Mutating a minibinder against a TetR family regulator

The target was a TetR family transcriptional regulator from Pseudomonadota. Its site was a mostly helical surface of aliphatic and aromatic side chains, bordered by charged residues.

Target sequence: MQIEIPASPWKPAAERQRDRDAKRDAVLRTAARLFVENGFHRTKMADVAEQLHITKPALYHYFRNKEDILYACYQLGGELIEAELAGVDDAGKRGLDRAVAFLRAYTLNMTADFGMCLVSVDDRDLAPDSRRKVRDWKRSIDTRLRGYIAQGVADGSIREVDIRIAAFLLAGAVNWVGQWFREGGPRTAEEIADVMADMARHALAR

Starting minibinder, 71 residues: GYTLDQLLDIAEDLHDTARRRSSPEEGQAYSKLVNSLLDRVLSSSGDEQDAAIQEAAVIIRRILKDRYGIN

The predicted pose of the binder on its target:
């Protein structure tokens, strides 16, 4: 009978880092769902630990309180959206193509846990500095969409519109996706994003 | 310009058209996105709501015409 040698207790640094990142992400995903479903104030650190089947001390190794978790959810959600938006300027040379690509990418992210948290959970629960950063980022997203629509009007690819109202309506529709996507049982996120792109193109094209 | 009642009528036409002329999946998604436009209009007030009504009606009419061939 062959005796099995136990695995080394010293894991490579890169493997340990990936394990910590994965656990941190699991905490963030679980907390984001609880914040959206039950409300931030009704969610306790113990609820997050219980859902993950970990101890409360184990959870505290990652986050000291739920406000820090909420901010980390916003940071990660913002990073994921920015990564999707990185290719929007390359979607074409016309403002219409860029506005449609922007709305598609944003819709795709609103179907994810962190995107839903960004639009559904009240940022008033953040510390003042964190809240300001989140609100500044939200304004930068609005400014970019208005910029692409303005470009399209100027280059002739988008019809004459009130740019503020068009952005208000289309961004508003995208922000609601995170709320009804879960209720609707679904479509893939890509199918929803494609319908939004189709709607935006018909809405805006000259 | 369009009244709110006229906007709601046009949105109902789009809902019915999308249901009949799209796959069930696409039609449902389109209907939910159009309803989100309406919710945005109804959540606004005053001059902003008036402008939103006009623009939402234009958007829905364009979708009916350009995507579905309805005048």
């Amino acid at each position: 009978m062959q005796i099995e040698i136990p695995a080394s207790p010293w894991k490579p640094a890169a493997e340990r880092q990936r394990d910590r990142d994965a656990k941190r992400d699991a905490v963030l995903r679980t907390a984001a769902r609880l914040f959206v479903e039950n409300g931030f104030h009704r969610t306790k650190m113990a609820d997050v630990a219980e859902q993950l089947h970990i101890t409360k001390p184990a959870l505290y190794h990652y986050f000291r309180n739920k406000e820090d978790i909420l901010y980390a959810c916003y940071q990660l959600g913002g990073e994921l959206i920015e990564a999707e938006l990185a290719g929007v300027d390359d979607a074409g040379k016309r403002g219409l193509d860029r506005a449609v690509a922007f709305l598609r990418a944003y819709t795709l992210n609103m179907t994810a846990d962190f995107g839903m948290c960004l639009v559904s959970v009240d940022d008033r629960d953040l510390a003042p500095d964190s809240r300001r950063k989140v609100r500044d980022w939200k304004r930068s997203i609005d400014t970019r969409l208005r910029g692409y629509i303005a470009q399209g009007v100027a280059d002739g690819s988008i019809r004459e519109v009130d740019i503020r109202i068009a952005a208000f309506l289309l961004a508003g529709a995208v922000n609601w996706v995170g709320q009804w996507f879960r209720e609707g049982g679904p479509r893939t996120a890509e199918e929803i994003a494609d319908v939004m792109a189709d709607m935006a193109r018909h809405a805006l094209a000259r | 310009g369009y009244t709110l009642d006229q906007l709601l009528d046009i949105a109902e036409d789009l809902h019915d058209t999308a249901r009949r002329r799209s796959s069930p999946e696409e039609g449902q998604a389109y209907s939910k996105l159009v309803n989100s436009l309406l919710d945005r209009v109804l959540s606004s007030s005053g001059d902003e709501q008036d402008a939103a009504i006009q623009e939402a009606a234009v958007i829905i009419r364009r979708i009916l015409k350009d995507r579905y061939g309805i005048n």

Nothing was measured at the bench: all structures and binding outcomes were computed. In the starting model, binder helix 2 lay across target L169, A173, W176, W180, V195 and M199, while helix 3 ran past target R164, I165, R159 and H202. Each variant was made from the best design so far, the incumbent, and compared with it. All mutations were in the binder.

The first variant modeled was L37→F with A52→L, and it appeared to enhance binding greatly. On helix 3, A52 had only grazed target I165 and L169, whereas leucine packed against both and against F168. On helix 2, F37 kept the contact with target L169 but gave up A173 and M199. The larger side chains may have filled this hydrophobic patch better, though their contributions were not separated. This variant became the incumbent.

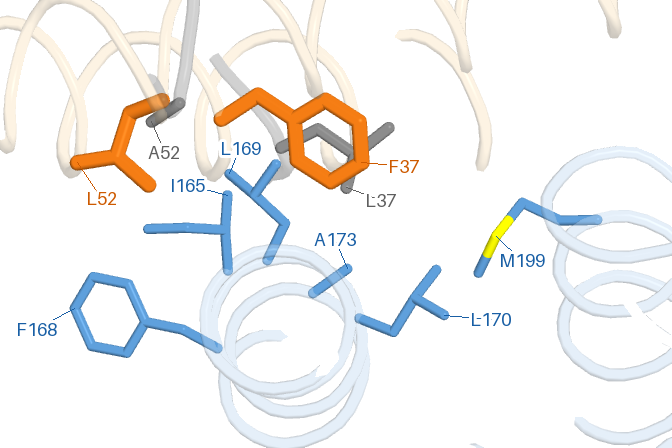
L37→F and A52→L, with old side chains gray, new ones orange, and target residues including I165, F168 and L169 blue. The close-ups each come from a single predicted structure, whose polar contacts are dashed; only those that persist from model to model count as bonds in the text.

L8→Y, D50→N, V58→I and R61→K were flagged for a possible affinity gain in the prediction. Position 58 on helix 3 brushed target R159 before and after, and the other three had no steady target contact. Binder R67 lost its packing on target H202. The contacts did not explain the gain, but all four mutations were carried forward.

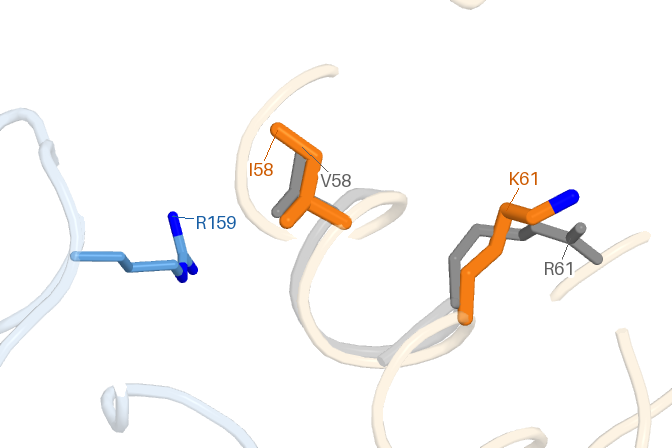
V58→I and R61→K, shown with target R159.

The binder carrying R20→E and D47→A roughly matched the incumbent in predicted binding. Neither position 20 on helix 1 nor position 47 on helix 3 engaged the target in either form, which may be why changing their charges mattered little. The incumbent stayed.

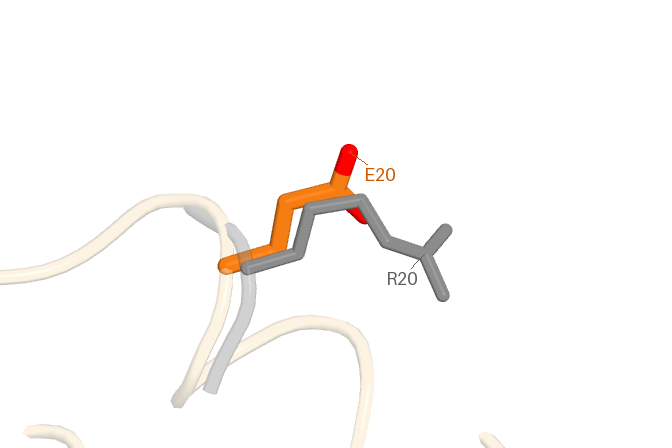
R20→E, with no target residue near enough to draw.

Carrying A29→R, F37→L, Q54→E and I58→V, the binder was expected to attach much less firmly. It could not be placed reliably, so its new contacts were unknown. A29 had sat against target W180 and V195, where a long, charged arginine might fit badly, but the phenylalanine beside target L169 was removed too. None of the mutations was kept.

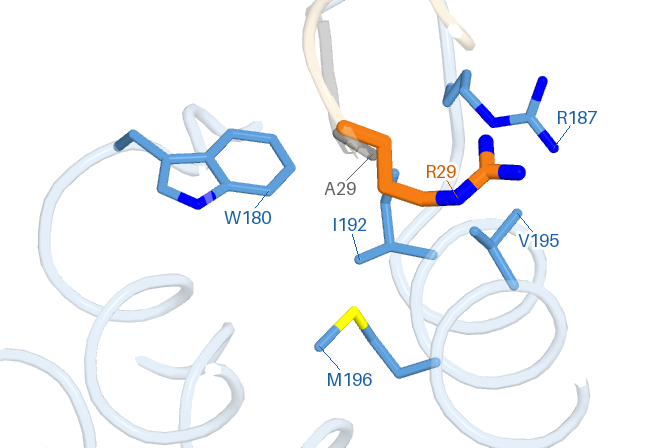
A29→R laid onto the earlier pose, near target W180, I192, V195 and M196.

With F37→L and K61→R, the prediction was a binder likely far looser than the incumbent, and it was dropped. Leucine still reached target L169, but along helix 2, S36 lost its hydrogen bond to the target G172 backbone, A29 left target W180, and E26 left target V195. Position 61 made no steady contact either way, so F37→L was the likelier cause. The ring may have helped seat the whole helix.

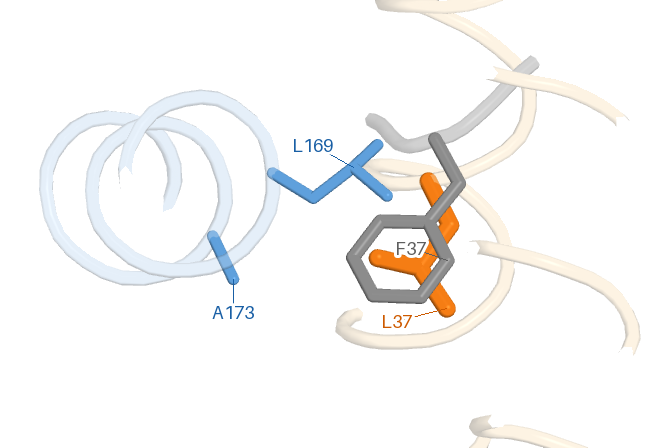
F37→L beside target L169 and A173.

Computed affinity after F37→L and L52→A stood far below that of the incumbent, which was retained. No dependable pose emerged. Restoring both starting residues removed bulk that had covered target I165, F168 and L169, supporting the inference that this patch needed filling.

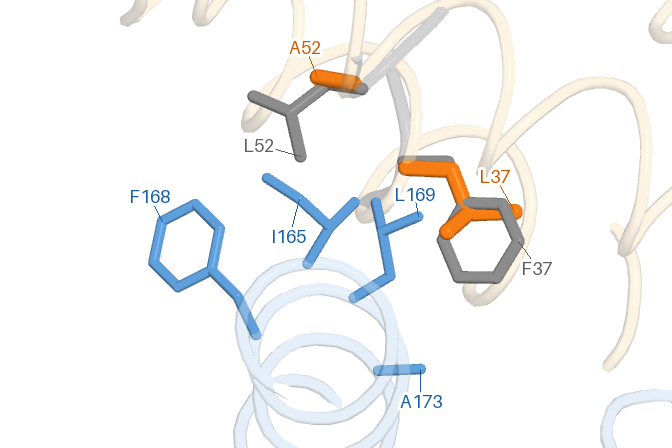
L52→A and F37→L laid onto the earlier pose, with target I165, F168, L169 and A173.

Modeled next were S36→A, F37→L, D47→A and L52→A, which appeared to impair binding severely. A36 packed against target A173 and W176 but lacked the hydroxyl that had bonded to the backbone of G172 and A173. L37 still met target L169, while A52 lost F168 and only skimmed I165 and L169. The reversions at 37 and 52 had already done badly as a pair, so the effect of S36→A could not be read. The incumbent stood.

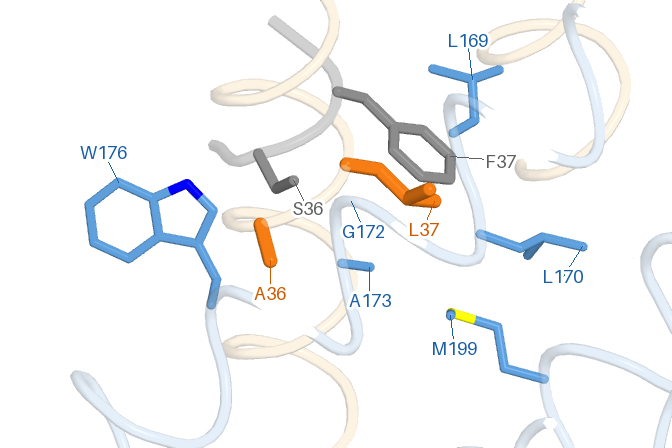
S36→A and F37→L near target L169, G172, A173 and W176.

A29→I, S36→M, F37→L and R40→Q, all on helix 2, drew a flag for a possible large loss of predicted affinity. I29, L37 and Q40 kept their predecessors' packing partners. M36 replaced hydrogen bonds to the target G172 and A173 backbone with nonpolar contact, and binder D39 came away from target W176. Added hydrophobic bulk did not rescue a design lacking F37, and the variant was discarded.

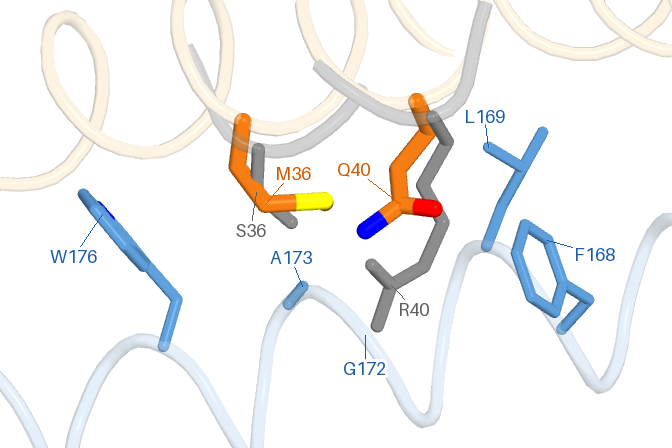
S36→M and R40→Q with target F168, L169, G172, A173 and W176.

The binder bearing Y30→L, L33→F, E55→R and R62→M fell far short of the incumbent in modeled binding and was set aside. Its placement was uncertain. In the incumbent, Y30 and L33 shared target M199, E55 formed a salt bridge with target R159, and R62 hydrogen-bonded to the target backbone at H202, A203 and A205. Arginine at 55 would face a like charge and methionine at 62 could not donate those bonds, though no single cause was isolated.

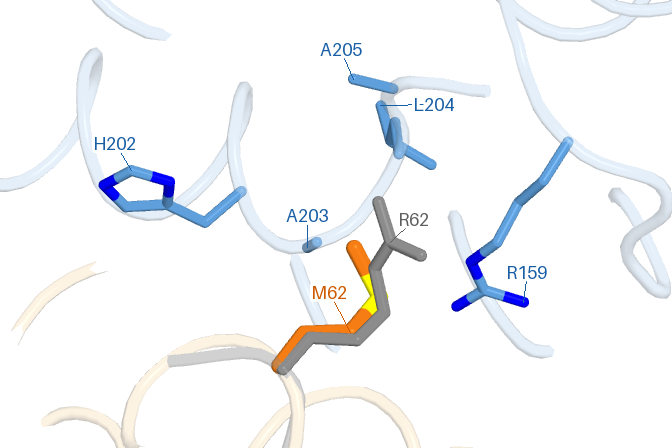
R62→M laid onto the earlier pose, near target R159, H202, A203 and A205.

With K32→R, L33→M, R40→S and R62→M, the binder was predicted to hold the target far less firmly. The model settled on no trustworthy arrangement. Besides removing R62 again, this set shortened R40, whose long side chain had lain on target F168 and L169, and altered the residues facing target W176, W180 and M199. The incumbent was unchanged.

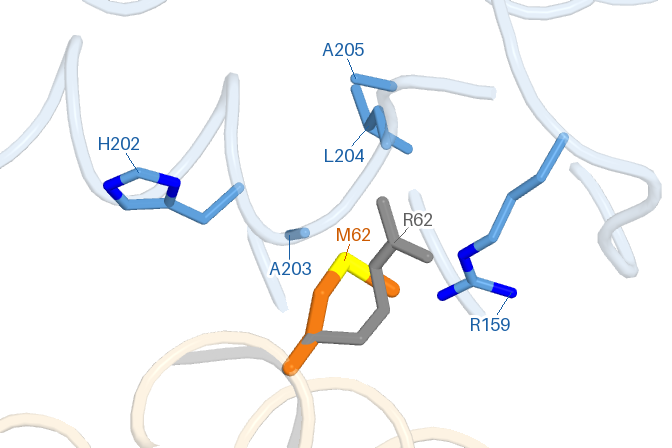
This variant's R62→M superposed on the earlier pose, with target R159 and H202 through A205.

For H15→R, A18→S, K32→Y and V34→A, the computed outcome was a binder likely tighter than the incumbent. Only position 32 on helix 2 touched the target, with tyrosine packing against W176 and W180 as lysine had. Binder N35 also gained contact with W176. An aromatic ring plausibly suited the two tryptophans better than a flexible chain, although the other mutations might have acted through the binder's fold. All four entered the new incumbent.

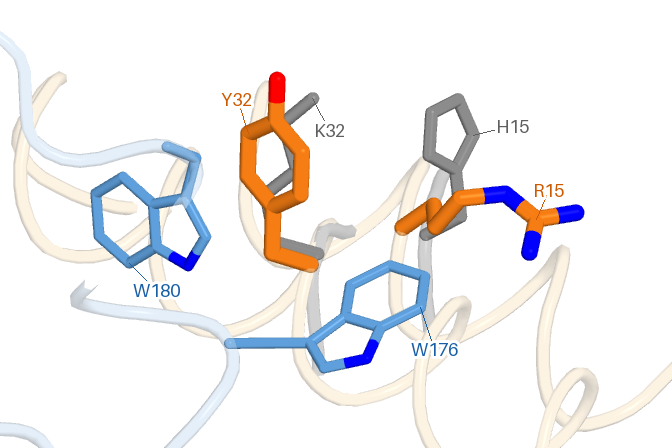
K32→Y and H15→R, shown with target W176 and W180.

Predicted affinity after Q28→R, A29→T, E48→D and E55→W lay far below the incumbent's. R28 still met target W180, T29 added target I192 and V195, and D48 preserved the salt bridge to target R164. W55 rested on target R159 and V161 but lost the salt bridge to R159 and the packing on I165 and L169. That was a plausible cause, though binder Y30 and L33 also lost contacts. The variant was not kept.

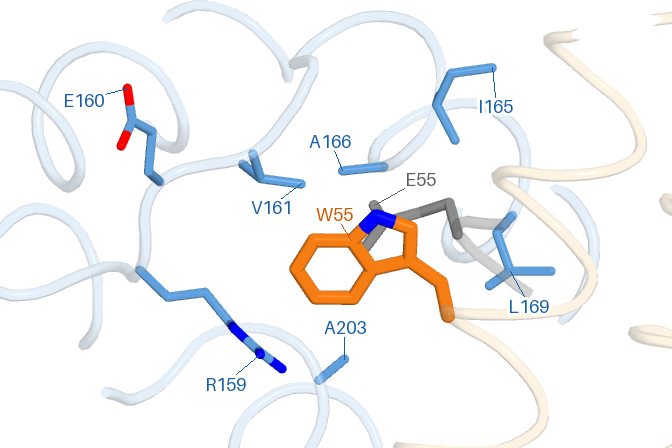
E55→W among target R159, V161, I165 and L169.

When L33→Q, E48→R, I59→M and R67→M were modeled, they appeared to weaken binding sharply. There was no reliable pose to inspect. Judging from the old contacts, glutamine would bring a polar group against target A173 and M199, and arginine at 48 would turn attraction to target R164 into repulsion. I59 had rested on target A203, while R67 had hardly reached target H202. The incumbent remained.

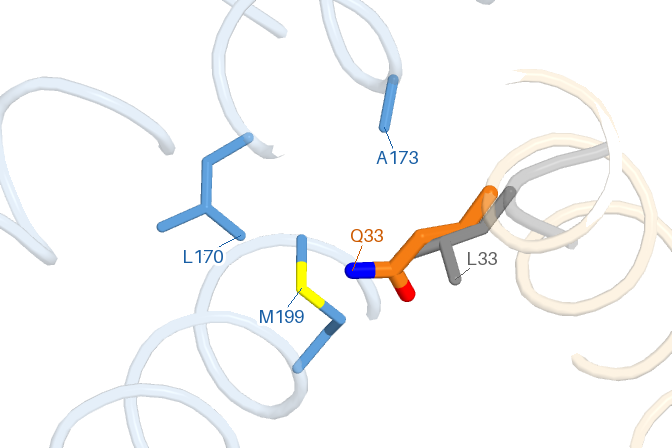
L33→Q laid onto the earlier pose, with target L170, A173 and M199.

The flag on Y32→L with E55→F was a possible steep loss of computed affinity, and neither was adopted. The binding geometry was unresolved. The pair removed both the ring against target W176 and W180 and the carboxylate paired with target R159, suggesting that hydrophobicity alone could not replace at least one of them.

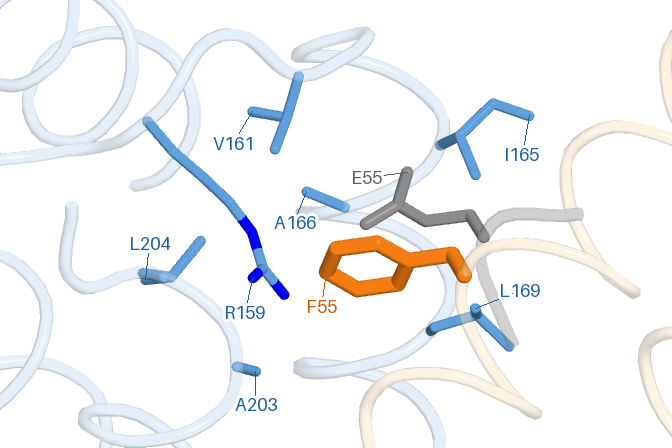
E55→F near target R159, V161, I165 and L169.

The binder carrying E55→A and R62→Q underperformed the incumbent by a wide margin in predicted binding. A55 retained only target I165, losing the R159 salt bridge. Q62 still lay against target R159 but made none of the backbone hydrogen bonds to H202, A203 and A205. A new salt bridge from binder E25 to target R187 evidently did not compensate. The result pointed to these helix 3 polar contacts jointly, and the incumbent was kept.

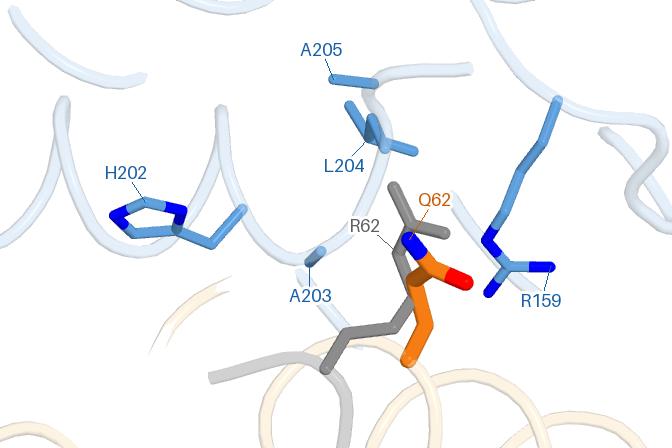
R62→Q beside target R159, H202, A203 and A205.

Carrying E25→R, S36→K, R62→W and R67→F, the binder was expected to attach far more weakly. No convincing complex was obtained. E25→R might have relieved repulsion from target E191, but lysine had to fit where a small serine met target W176, and tryptophan was unlikely to reproduce the bonds from R62 to the target backbone. The mutations were dropped.

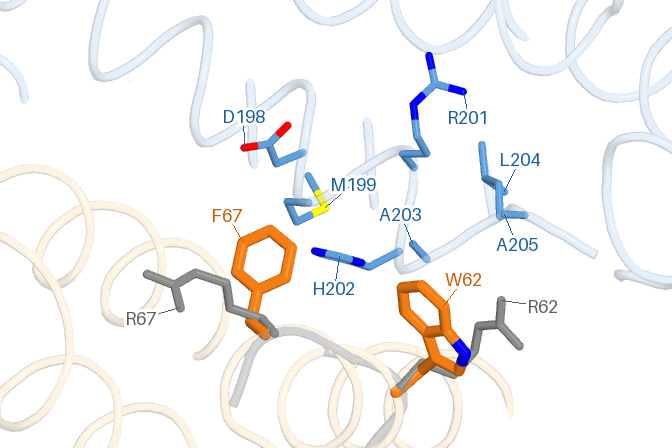
R62→W and R67→F laid onto the earlier pose, near target D198, M199, H202 and A203.

For N35→I, A51→W, I58→W and I63→Q, the modeled binder was likely much looser than the incumbent, which stayed. The variant's position on the target was undetermined. A51 had fitted against target I165, where tryptophan might have been too large, and N35 had touched target W176. I58 and I63 had made only glancing contacts, so changes there could also have acted through the binder's own packing.

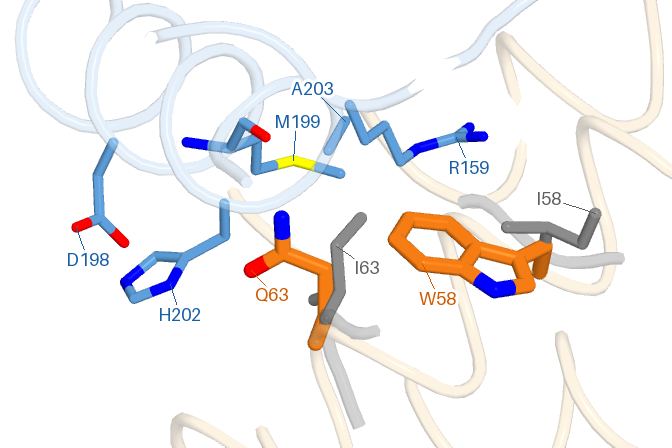
I63→Q and I58→W with target R159, M199, H202 and A203.

The best design overall was the one completed by H15→R, A18→S, K32→Y and V34→A, which also carried L8→Y, L37→F, D50→N, A52→L, V58→I and R61→K. It was predicted to bind far better than the start, with a confidently modeled interface.

Final sequence: GYTLDQLYDIAEDLRDTSRRRSSPEEGQAYSYLANSFLDRVLSSSGDEQNALIQEAAIIIKRILKDRYGIN

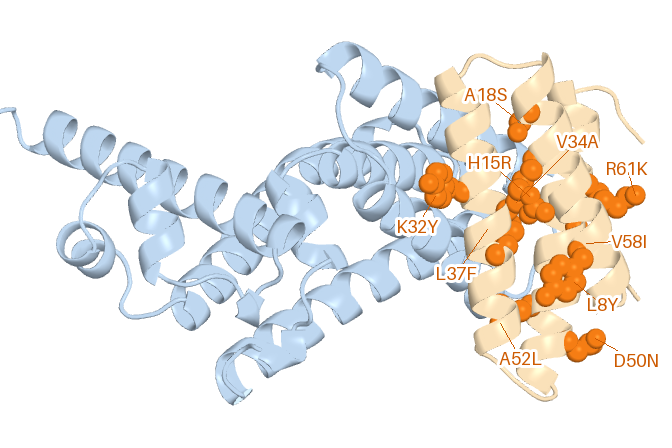
The whole final complex, with the target pale blue, the binder pale orange, and side chains that differ from the start as orange spheres.

The predictions favored a binder that covered target I165, F168 and L169 with substantial hydrophobic side chains: phenylalanine at 37, the best-supported single choice, together with leucine at 52. On helix 3 they favored glutamate at 55 to pair with target R159, and arginine at 62 to bond to the target backbone at H202, A203 and A205. Tyrosine at 32 against target W176 and W180, leucine at 33 against target M199, a long side chain at 40 and an acid at 48 facing target R164 also belonged to the favored interface, though each was tested only alongside other mutations.

The predictions disfavored returning 37 to leucine, with or without shrinking 52, and trading away the charged residues at 55 and 62. More tentatively, they argued against a polar group at 33, a positive charge at 48, and larger side chains at the small contact positions 29, 36 and 51.